# Mutating a minibinder against a Sel1 repeat protein

The target is a Sel1 repeat protein from Rubripirellula.

Target sequence: MPAIDSFAANSLAFLGSDWIEATTTAAMPGLGAGPRNADLADRLAVATKNAARGGVDLPWPGLTDHARQSCFAAFWLLAGDLDRSHSISQDDGSPDGSFWHGIMHRREGDYGNAKYWFRRAGEHPAFAEIEKRSDGIYGGYSSFADACQLAVQAGNRDADQLMNVQWIEWQVMFIQCSDSHAG

Starting binder sequence: MTRKSYAKEIMFPMENGKSEEDAKDVMSIMLFGFKKFGVPYDAEELAKKTNKEVAQELYNALTA

Predicted complex (target, then binder):
């Protein structure tokens, strides 16, 4: 069960208690696709359906539509539904969209695609922030993707340090995409 | 991801990648697709082809 790190706690408070609880009770994402988090997936299915139907009962009303969609992509990654996350990020040409797109492909084991989409994120401020928050264990998207690949090939259980960096990455990116000022 | 969905996914990096690093990533993407969907391939024969030719071969196999 991932705890929200102290650096992220204030920035994520806007989610409200229900989404925070869903986040903190979710199983920590592995380096692969799973695990699946059914309660979070159920919440997302309702929220994304409402968004598609003209915006009734939208979560996080202070966000632009673009930022909210980016948050949905992030939560689908946490829920373990890579395909639903991908359907959002593949249509988002912004640096945030490219970053989530890269994460999705890294988790499905398509490491070349991951590196391509991280490179399209450009000089995203998240890269330096993830490096800082991980105490340099994250050295950049390419070396981190390589490390994930090696760990997966060697058997996922030796990857606890990389999973912790993945959680830092998710929190940093969530802050970035939700603080993104579309207008 | 389905075979048809992945076939569409590979075309964007293939058509829009411009750097030498993009070209390497495109080849890696295509090899992942061959392996994931059980499409037979011969690495020596693929090495003789352009990225565009390999991408078209994979696309055709995935959408057949």
């Amino acid at each position: 069960m991932p705890a929200i790190d102290s650096f992220a706690a204030n920035s994520l408070a806007f989610l409200g208690s229900d989404w925070i609880e869903a986040t903190t009770t979710a199983a920590m994402p592995g380096l692969g696709a799973g695990p699946r988090n059914a309660d979070l997936a159920d919440r997302l299915a309702v929220a994304t359906k409402n968004a598609a139907r003209g915006g009734v009962d939208l979560p996080w009303p202070g966000l632009t539509d673009h930022a909210r969609q980016s948050c949905f992509a992030a939560f689908w990654l946490l829920a373990g539904d890579l395909d639903r996350s991908h359907s959002i990020s593949q249509d988002d040409g912004s640096p945030d969209g490219s970053f989530w797109h890269g994460i999705m492909h890294r988790r499905e084991g398509d490491y070349g695609n991951a590196k391509y989409w991280f490179r399209r994120a450009g000089e995203h401020p998240a890269f330096a922030e993830i490096e800082k928050r991980s105490d340099g264990i994250y050295g950049g998207y390419s070396s981190f993707a390589d490390a994930c690949q090696l760990a997966v090939q060697a058997g996922n259980r030796d990857a606890d340090q990389l999973m912790n960096v993945q959680w830092i990455e998710w929190q940093v990116m969530f802050i970035q995409c939700s603080d993104s000022h579309a207008g | 991801m389905t075979r048809k969905s992945y076939a569409k996914e590979i075309m964007f990096p293939m058509e829009n990648g411009k750097s030498e690093e993009d070209a390497k990533d495109v080849m890696s993407i295509m090899l992942f697709g061959f392996k994931k969907f059980g499409v037979p391939y011969d690495a020596e024969e693929l090495a003789k082809k352009t990225n565009k030719e390999v991408a078209q071969e994979l696309y055709n196999a995935l959408t057949a």

All structures here are computed, so every effect on binding is a prediction rather than a measurement.

## 1. What does mutating the binder's isoleucine 29 to alanine do?

It is predicted to strengthen binding greatly, and the mutant becomes the parent sequence. Ile29, in the binder's second helix, rests against the target's Gly112 and Asn113. Alanine keeps only the Asn113 contact, while the binder's Asp25 gains one with the target's Lys115. The smaller side chain probably lets the helix sit closer.

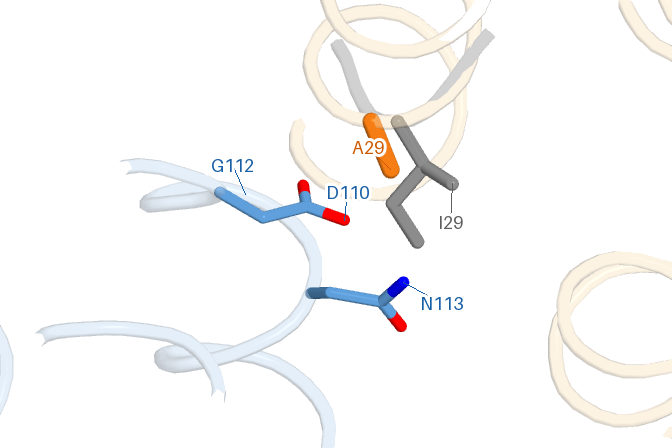
Isoleucine 29 to alanine near Asp110, Gly112 and Asn113, with the old side chain gray, the new one orange and target residues blue. Dashes in these pictures mark polar contacts in a single prediction; some don't hold up in repeat predictions, and the text doesn't count them.

## 2. What if glutamate 9 goes to tyrosine and alanine 29 to lysine?

Computed binding goes down sharply, and the parent sequence stays. Glu9, in the binder's first helix, hydrogen-bonds to the target's His86, His101 and His105, while Ala29 fits against its Asn113. The mutant has no reliable bound arrangement. Tyrosine may disrupt the histidine network and lysine may crowd the surface, but their effects cannot be separated.

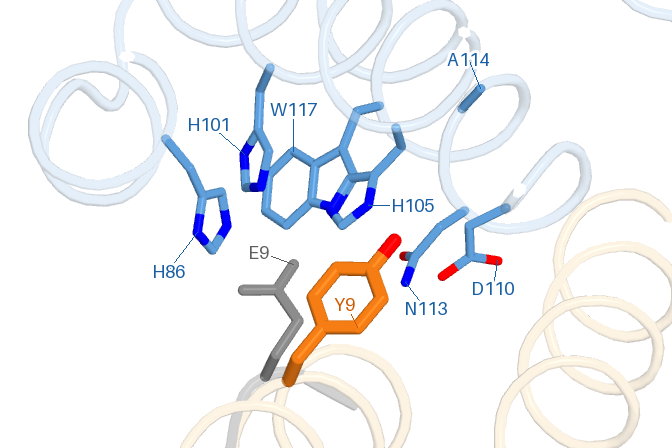
Glutamate 9 to tyrosine, overlaid on the parent's pose, near the target's His86, His101 and His105.

## 3. How about aspartate 25 to glutamate with alanine 29 to glutamine?

This mutant is expected to be a much weaker binder and is dropped. Asp25 lies against the target's Gly112 and Lys115 and forms a salt bridge with its Arg119, one helical turn from Ala29. With both side chains lengthened, the binder cannot be placed with confidence. The negative charge survives, so excess bulk at either position is a plausible cause.

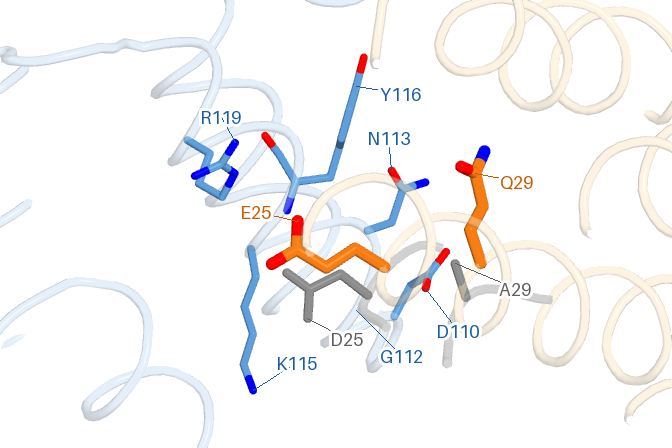
Aspartate 25 to glutamate and alanine 29 to glutamine, with the target's Gly112, Asn113, Lys115 and Arg119.

## 4. What follows from glutamate 21 to aspartate plus phenylalanine 32 to isoleucine?

The pair is expected to hurt badly and is not kept. In the parent sequence, Glu21 forms a salt bridge with the target's Arg119, and Phe32 covers its Glu108, Gly109 and Asp110. The mutant's docking is uncertain. Aspartate may fall short of the arginine, or branched isoleucine may be a poor substitute for a flat ring.

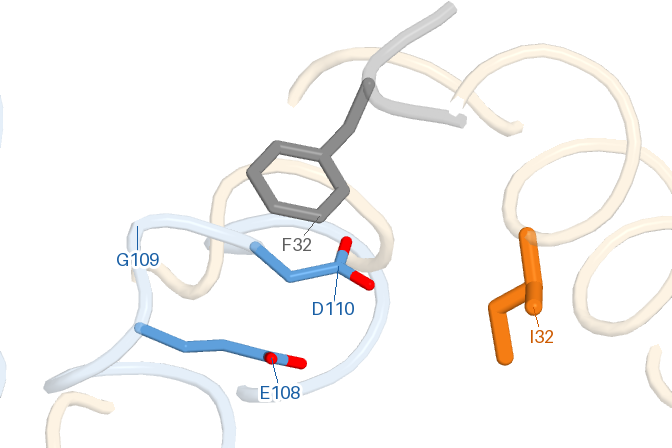
Phenylalanine 32 to isoleucine, overlaid on the parent's pose, beside the target's Glu108, Gly109 and Asp110.

## 5. What is the effect of isoleucine 10 to glutamine?

The mutation is predicted to diminish binding, so Ile10 remains. This first-helix residue only grazes the target's Asn113, whereas glutamine hydrogen-bonds to it. The binder's Glu9 also shifts its packing from the target's His105 to His86. A new hydrogen bond need not pay off, since polar groups must give up bonds to water to make it.

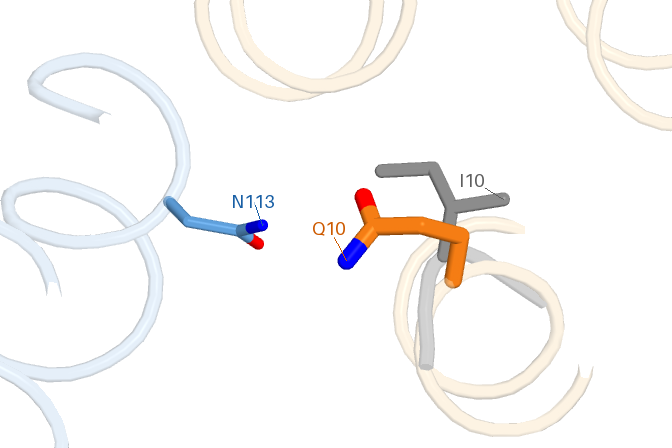
Isoleucine 10 to glutamine next to the target's Asn113.

## 6. How does glutamate 9 to valine fare?

It is predicted to weaken binding severely and is discarded. Short, nonpolar valine cannot make glutamate's hydrogen bonds, and merely brushes the target's His86, Gln90, His105 and Asn113. The binder shifts, and its Phe12 loses contact with the target's Arg120. Glu9 therefore appears to anchor the first helix.

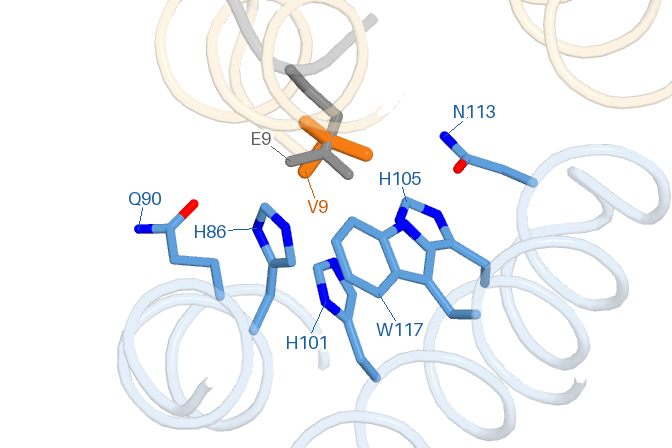
Glutamate 9 to valine among the target's His86, Gln90, His101, His105 and Asn113.

## 7. And glutamate 9 to arginine?

Computed binding goes down, and the parent sequence keeps Glu9. Arginine hydrogen-bonds to and lies against the target's His86, but loses His101 and His105. The binder's Asp22 gains a salt bridge with the target's Arg120, while its Met1 and Phe12 stop packing against His86 and Arg120, respectively. A long, positive hydrogen-bond donor seems only a partial replacement for the carboxylate.

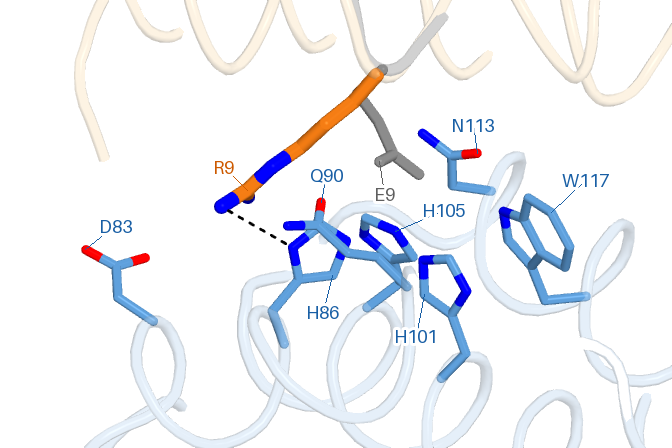
Glutamate 9 to arginine near the target's His86, His101 and His105.

## 8. What happens with glutamate 21 to methionine?

A far weaker binder is expected, and the mutation is set aside. Glu21, early in the second helix, pairs with the target's Arg119. Methionine has similar reach but no charge, and no dependable complex emerges. Losing the attraction to the arginine is a likely reason.

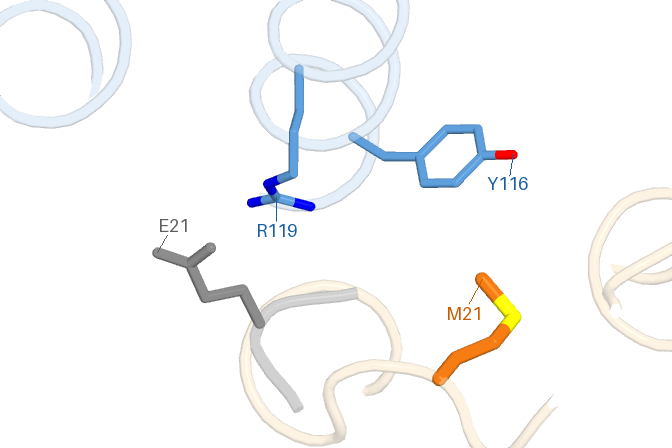
Glutamate 21 to methionine, overlaid on the parent's pose, with the target's Tyr116 and Arg119.

## 9. What comes of tyrosine 6 to isoleucine?

This is predicted to diminish binding greatly, so Tyr6 stays. From the first helix, tyrosine hydrogen-bonds to the target's Asp110, while isoleucine makes no lasting contact. The binder's Phe12 also leaves the target's Arg120, and the packing of Glu9 moves from His105 to His86. New salt bridges, from the binder's Lys8 and Asp22 to the target's Asp91 and Arg120, apparently cannot make up for tyrosine's reach and hydroxyl.

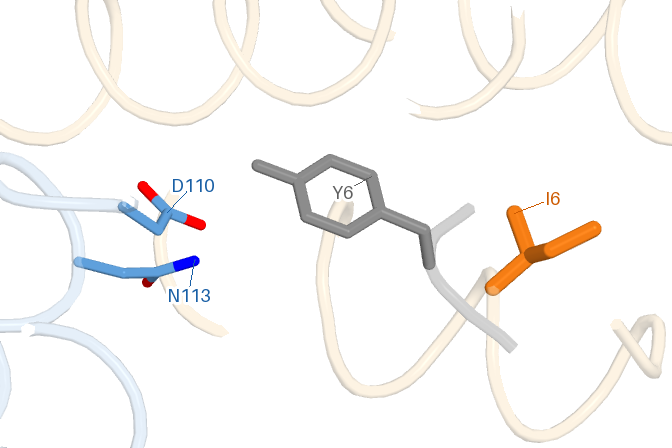
Tyrosine 6 to isoleucine near the target's Asp110 and Asn113.

## 10. What if serine 5 goes to glutamate and serine 28 to aspartate?

Together they are expected to help, and both enter the parent sequence. Position 5, in the first helix, has no persistent target contact before or after, and position 28, in the second, just skims the target's Gly112 either way. The binder's Tyr6, however, now packs against the target's Asp110 and hydrogen-bonds to Asn113. The benefit may be indirect, and neither mutation can be credited alone.

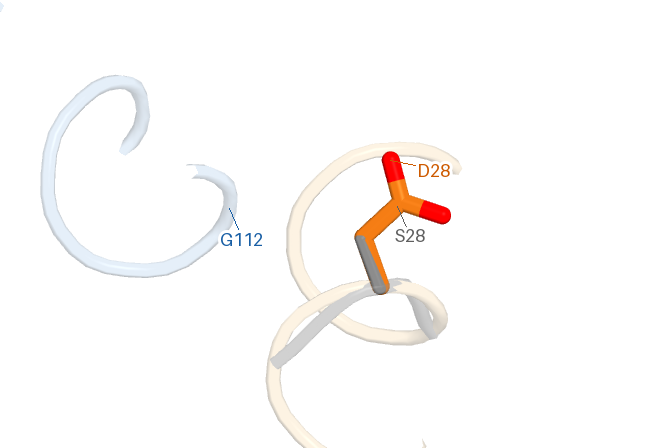
Serine 28 to aspartate beside the target's Gly112.

## 11. How does asparagine 16 to serine turn out?

Computed binding drops steeply, and Asn16 is retained. This first-helix residue lightly touches the target's Tyr116 and Arg120. Serine gains a hydrogen bond to Tyr116, and the binder's Glu9 adds packing against His86, but its Tyr6 and Pro13 stop packing against the target's Asp110 and Trp117, respectively. These changes do not readily explain so large a loss.

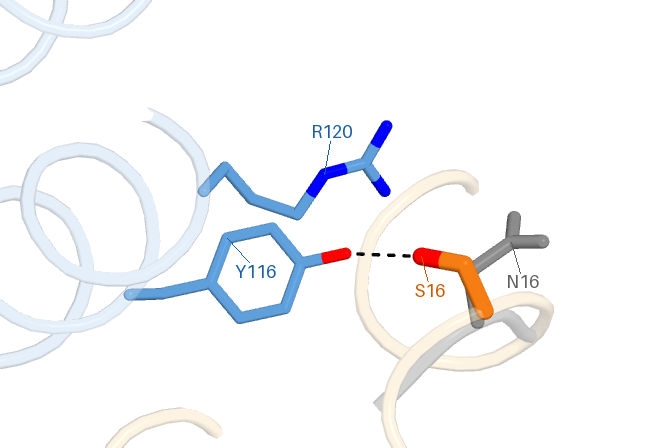
Asparagine 16 to serine with the target's Tyr116 and Arg120.

## 12. What does aspartate 28 to asparagine change?

Predicted binding stays about level, and the parent sequence keeps Asp28. Both side chains make only glancing contact with the target's Gly112. The binder's Tyr6 loses its packing against the target's Asp110 at no evident cost. A negative charge at position 28 thus seems dispensable.

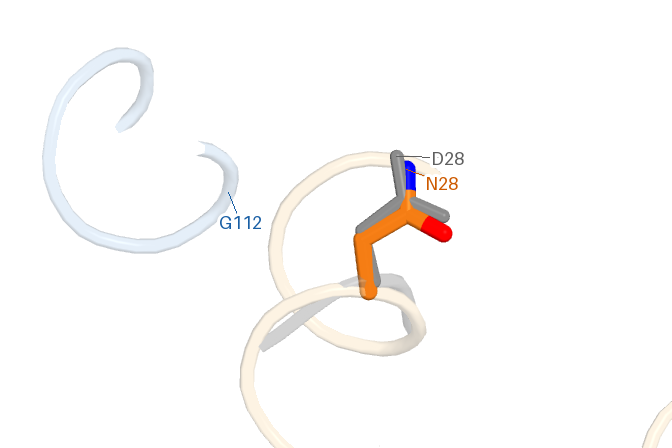
Aspartate 28 to asparagine beside the target's Gly112.

## 13. What about aspartate 22 to leucine with phenylalanine 32 to leucine?

The combination is predicted to weaken binding drastically and is rejected. Asp22, in the second helix, rests on the target's Tyr116 and forms salt bridges with Arg119 and Arg120, while Phe32 spans its Glu108 to Asp110. The mutant finds no convincing position on the target. Leucine offers neither a charge for the arginines nor a flat face for the loop, and either loss could be responsible.

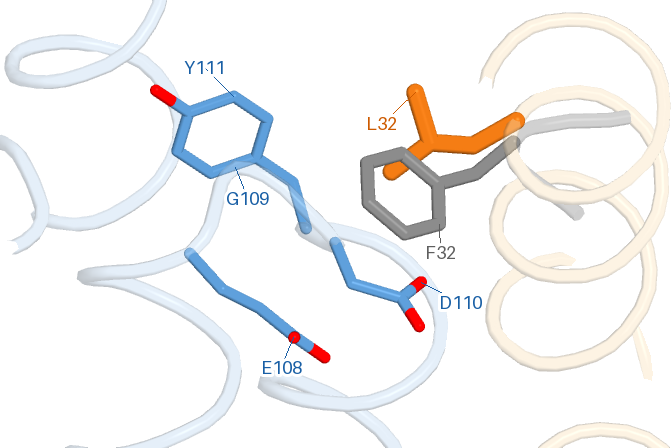
Phenylalanine 32 to leucine, overlaid on the parent's pose, near the target's Glu108, Gly109, Asp110 and Tyr111.

## 14. How do proline 13 to arginine and phenylalanine 32 to isoleucine perform together?

They are expected to hurt substantially, and neither is carried forward. Pro13, in the first helix, sits against the target's Tyr116 and Trp117, and the mutant's placement is too uncertain to assign new contacts. Arginine might be repelled by the target's nearby arginines. All three mutants lacking Phe32 fare poorly, which suggests its ring matters, although each carries a second mutation.

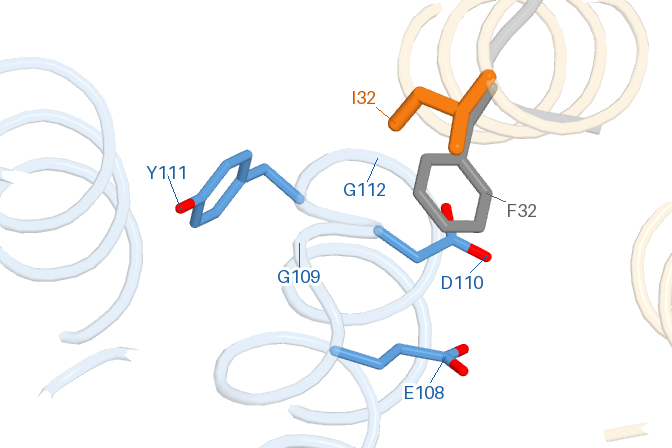
Phenylalanine 32 to isoleucine, overlaid on the parent's pose, along the target's Glu108 to Gly112.

## 15. What is the result of proline 13 to isoleucine?

It is predicted to boost binding, and Ile13 joins the parent sequence. Isoleucine keeps proline's contact with the target's Tyr116 but not with Trp117. The binder's Glu9 now packs against that tryptophan instead of His105, and its Tyr6 loses the hydrogen bond to the target's Asn113. The contacts show no obvious gain, but isoleucine may suit the aromatic surface while restoring a backbone hydrogen-bond donor to the helix.

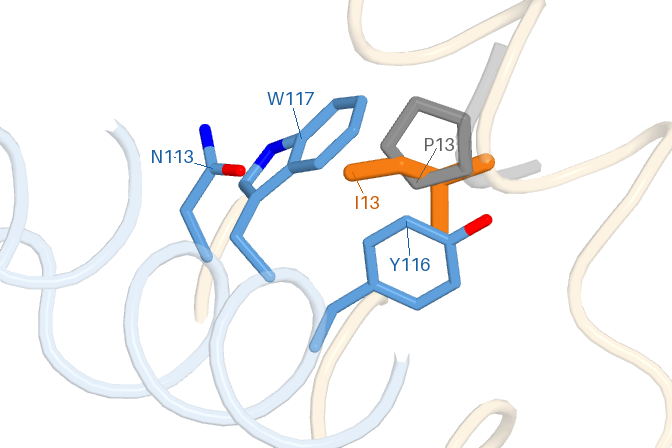
Proline 13 to isoleucine with the target's Asn113, Tyr116 and Trp117.

## 16. What does glutamate 21 to lysine do?

The mutant is expected to be a far weaker binder and is not adopted. Glu21 now makes only marginal contact with the target's Arg119, yet with lysine there the binder has no trustworthy docked position. Charge repulsion could act without close contact and, as with methionine, an attraction to the arginine is lost.

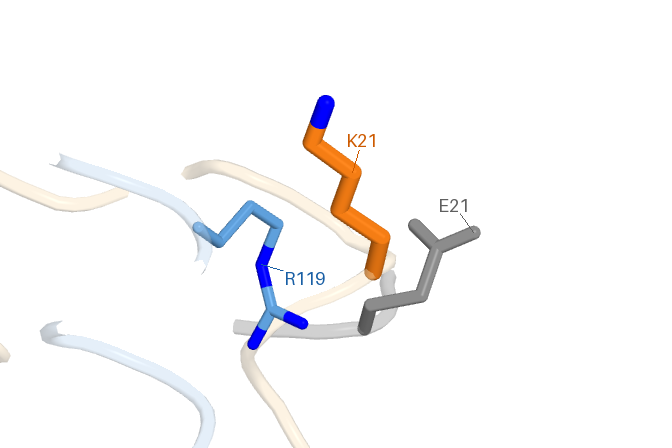
Glutamate 21 to lysine, overlaid on the parent's pose, near the target's Arg119.

## What the target wants from a binder

The best design carries serine 5 to glutamate, proline 13 to isoleucine, serine 28 to aspartate and isoleucine 29 to alanine. Its interface is modeled with confidence, and it is predicted to bind far more strongly than the starting binder.

Final binder sequence: MTRKEYAKEIMFIMENGKSEEDAKDVMDAMLFGFKKFGVPYDAEELAKKTNKEVAQELYNALTA

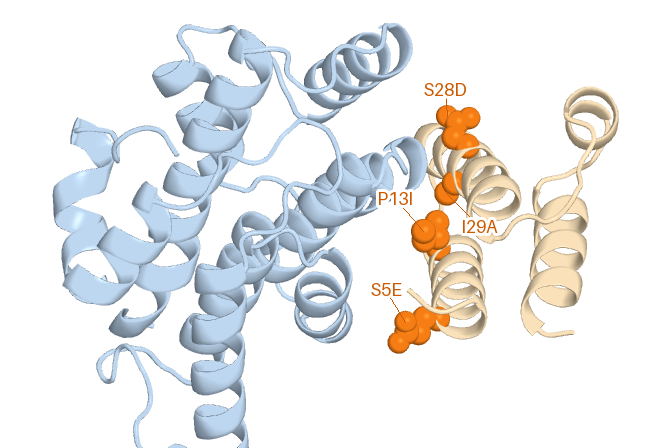
The whole final complex, with the target pale blue, the binder pale orange and side chains that differ from the start as orange spheres.

On the binder's first helix, the predictions favor glutamate at 9, hydrogen-bonding to the target's His86, His101, His105 and Asn113, and tyrosine at 6, reaching its Asp110. Nonpolar Ile13 and Phe12 cover the target's Tyr116 and Trp117, with Ile10 and Asn16 best left in place.

On the second helix, they favor a small residue at 29, facing the target's Asn113, and acidic Glu21, Asp22 and Asp25 near its Arg119. Phe32 seems to suit the target's Gly109 and Asp110 loop. The evidence for Asp22, Asp25 and Phe32 comes only from contacts and paired mutations. The binder's Met1 also contacts the target's Asp83 and His86, and its Lys36 pairs with Glu108, though neither is tested.

The predictions argue against bulk at 29, neutral or positive replacements at 9 and 21, and trading away the rings at 6 or 32. They also caution that an extra hydrogen bond or salt bridge does not by itself make a better design.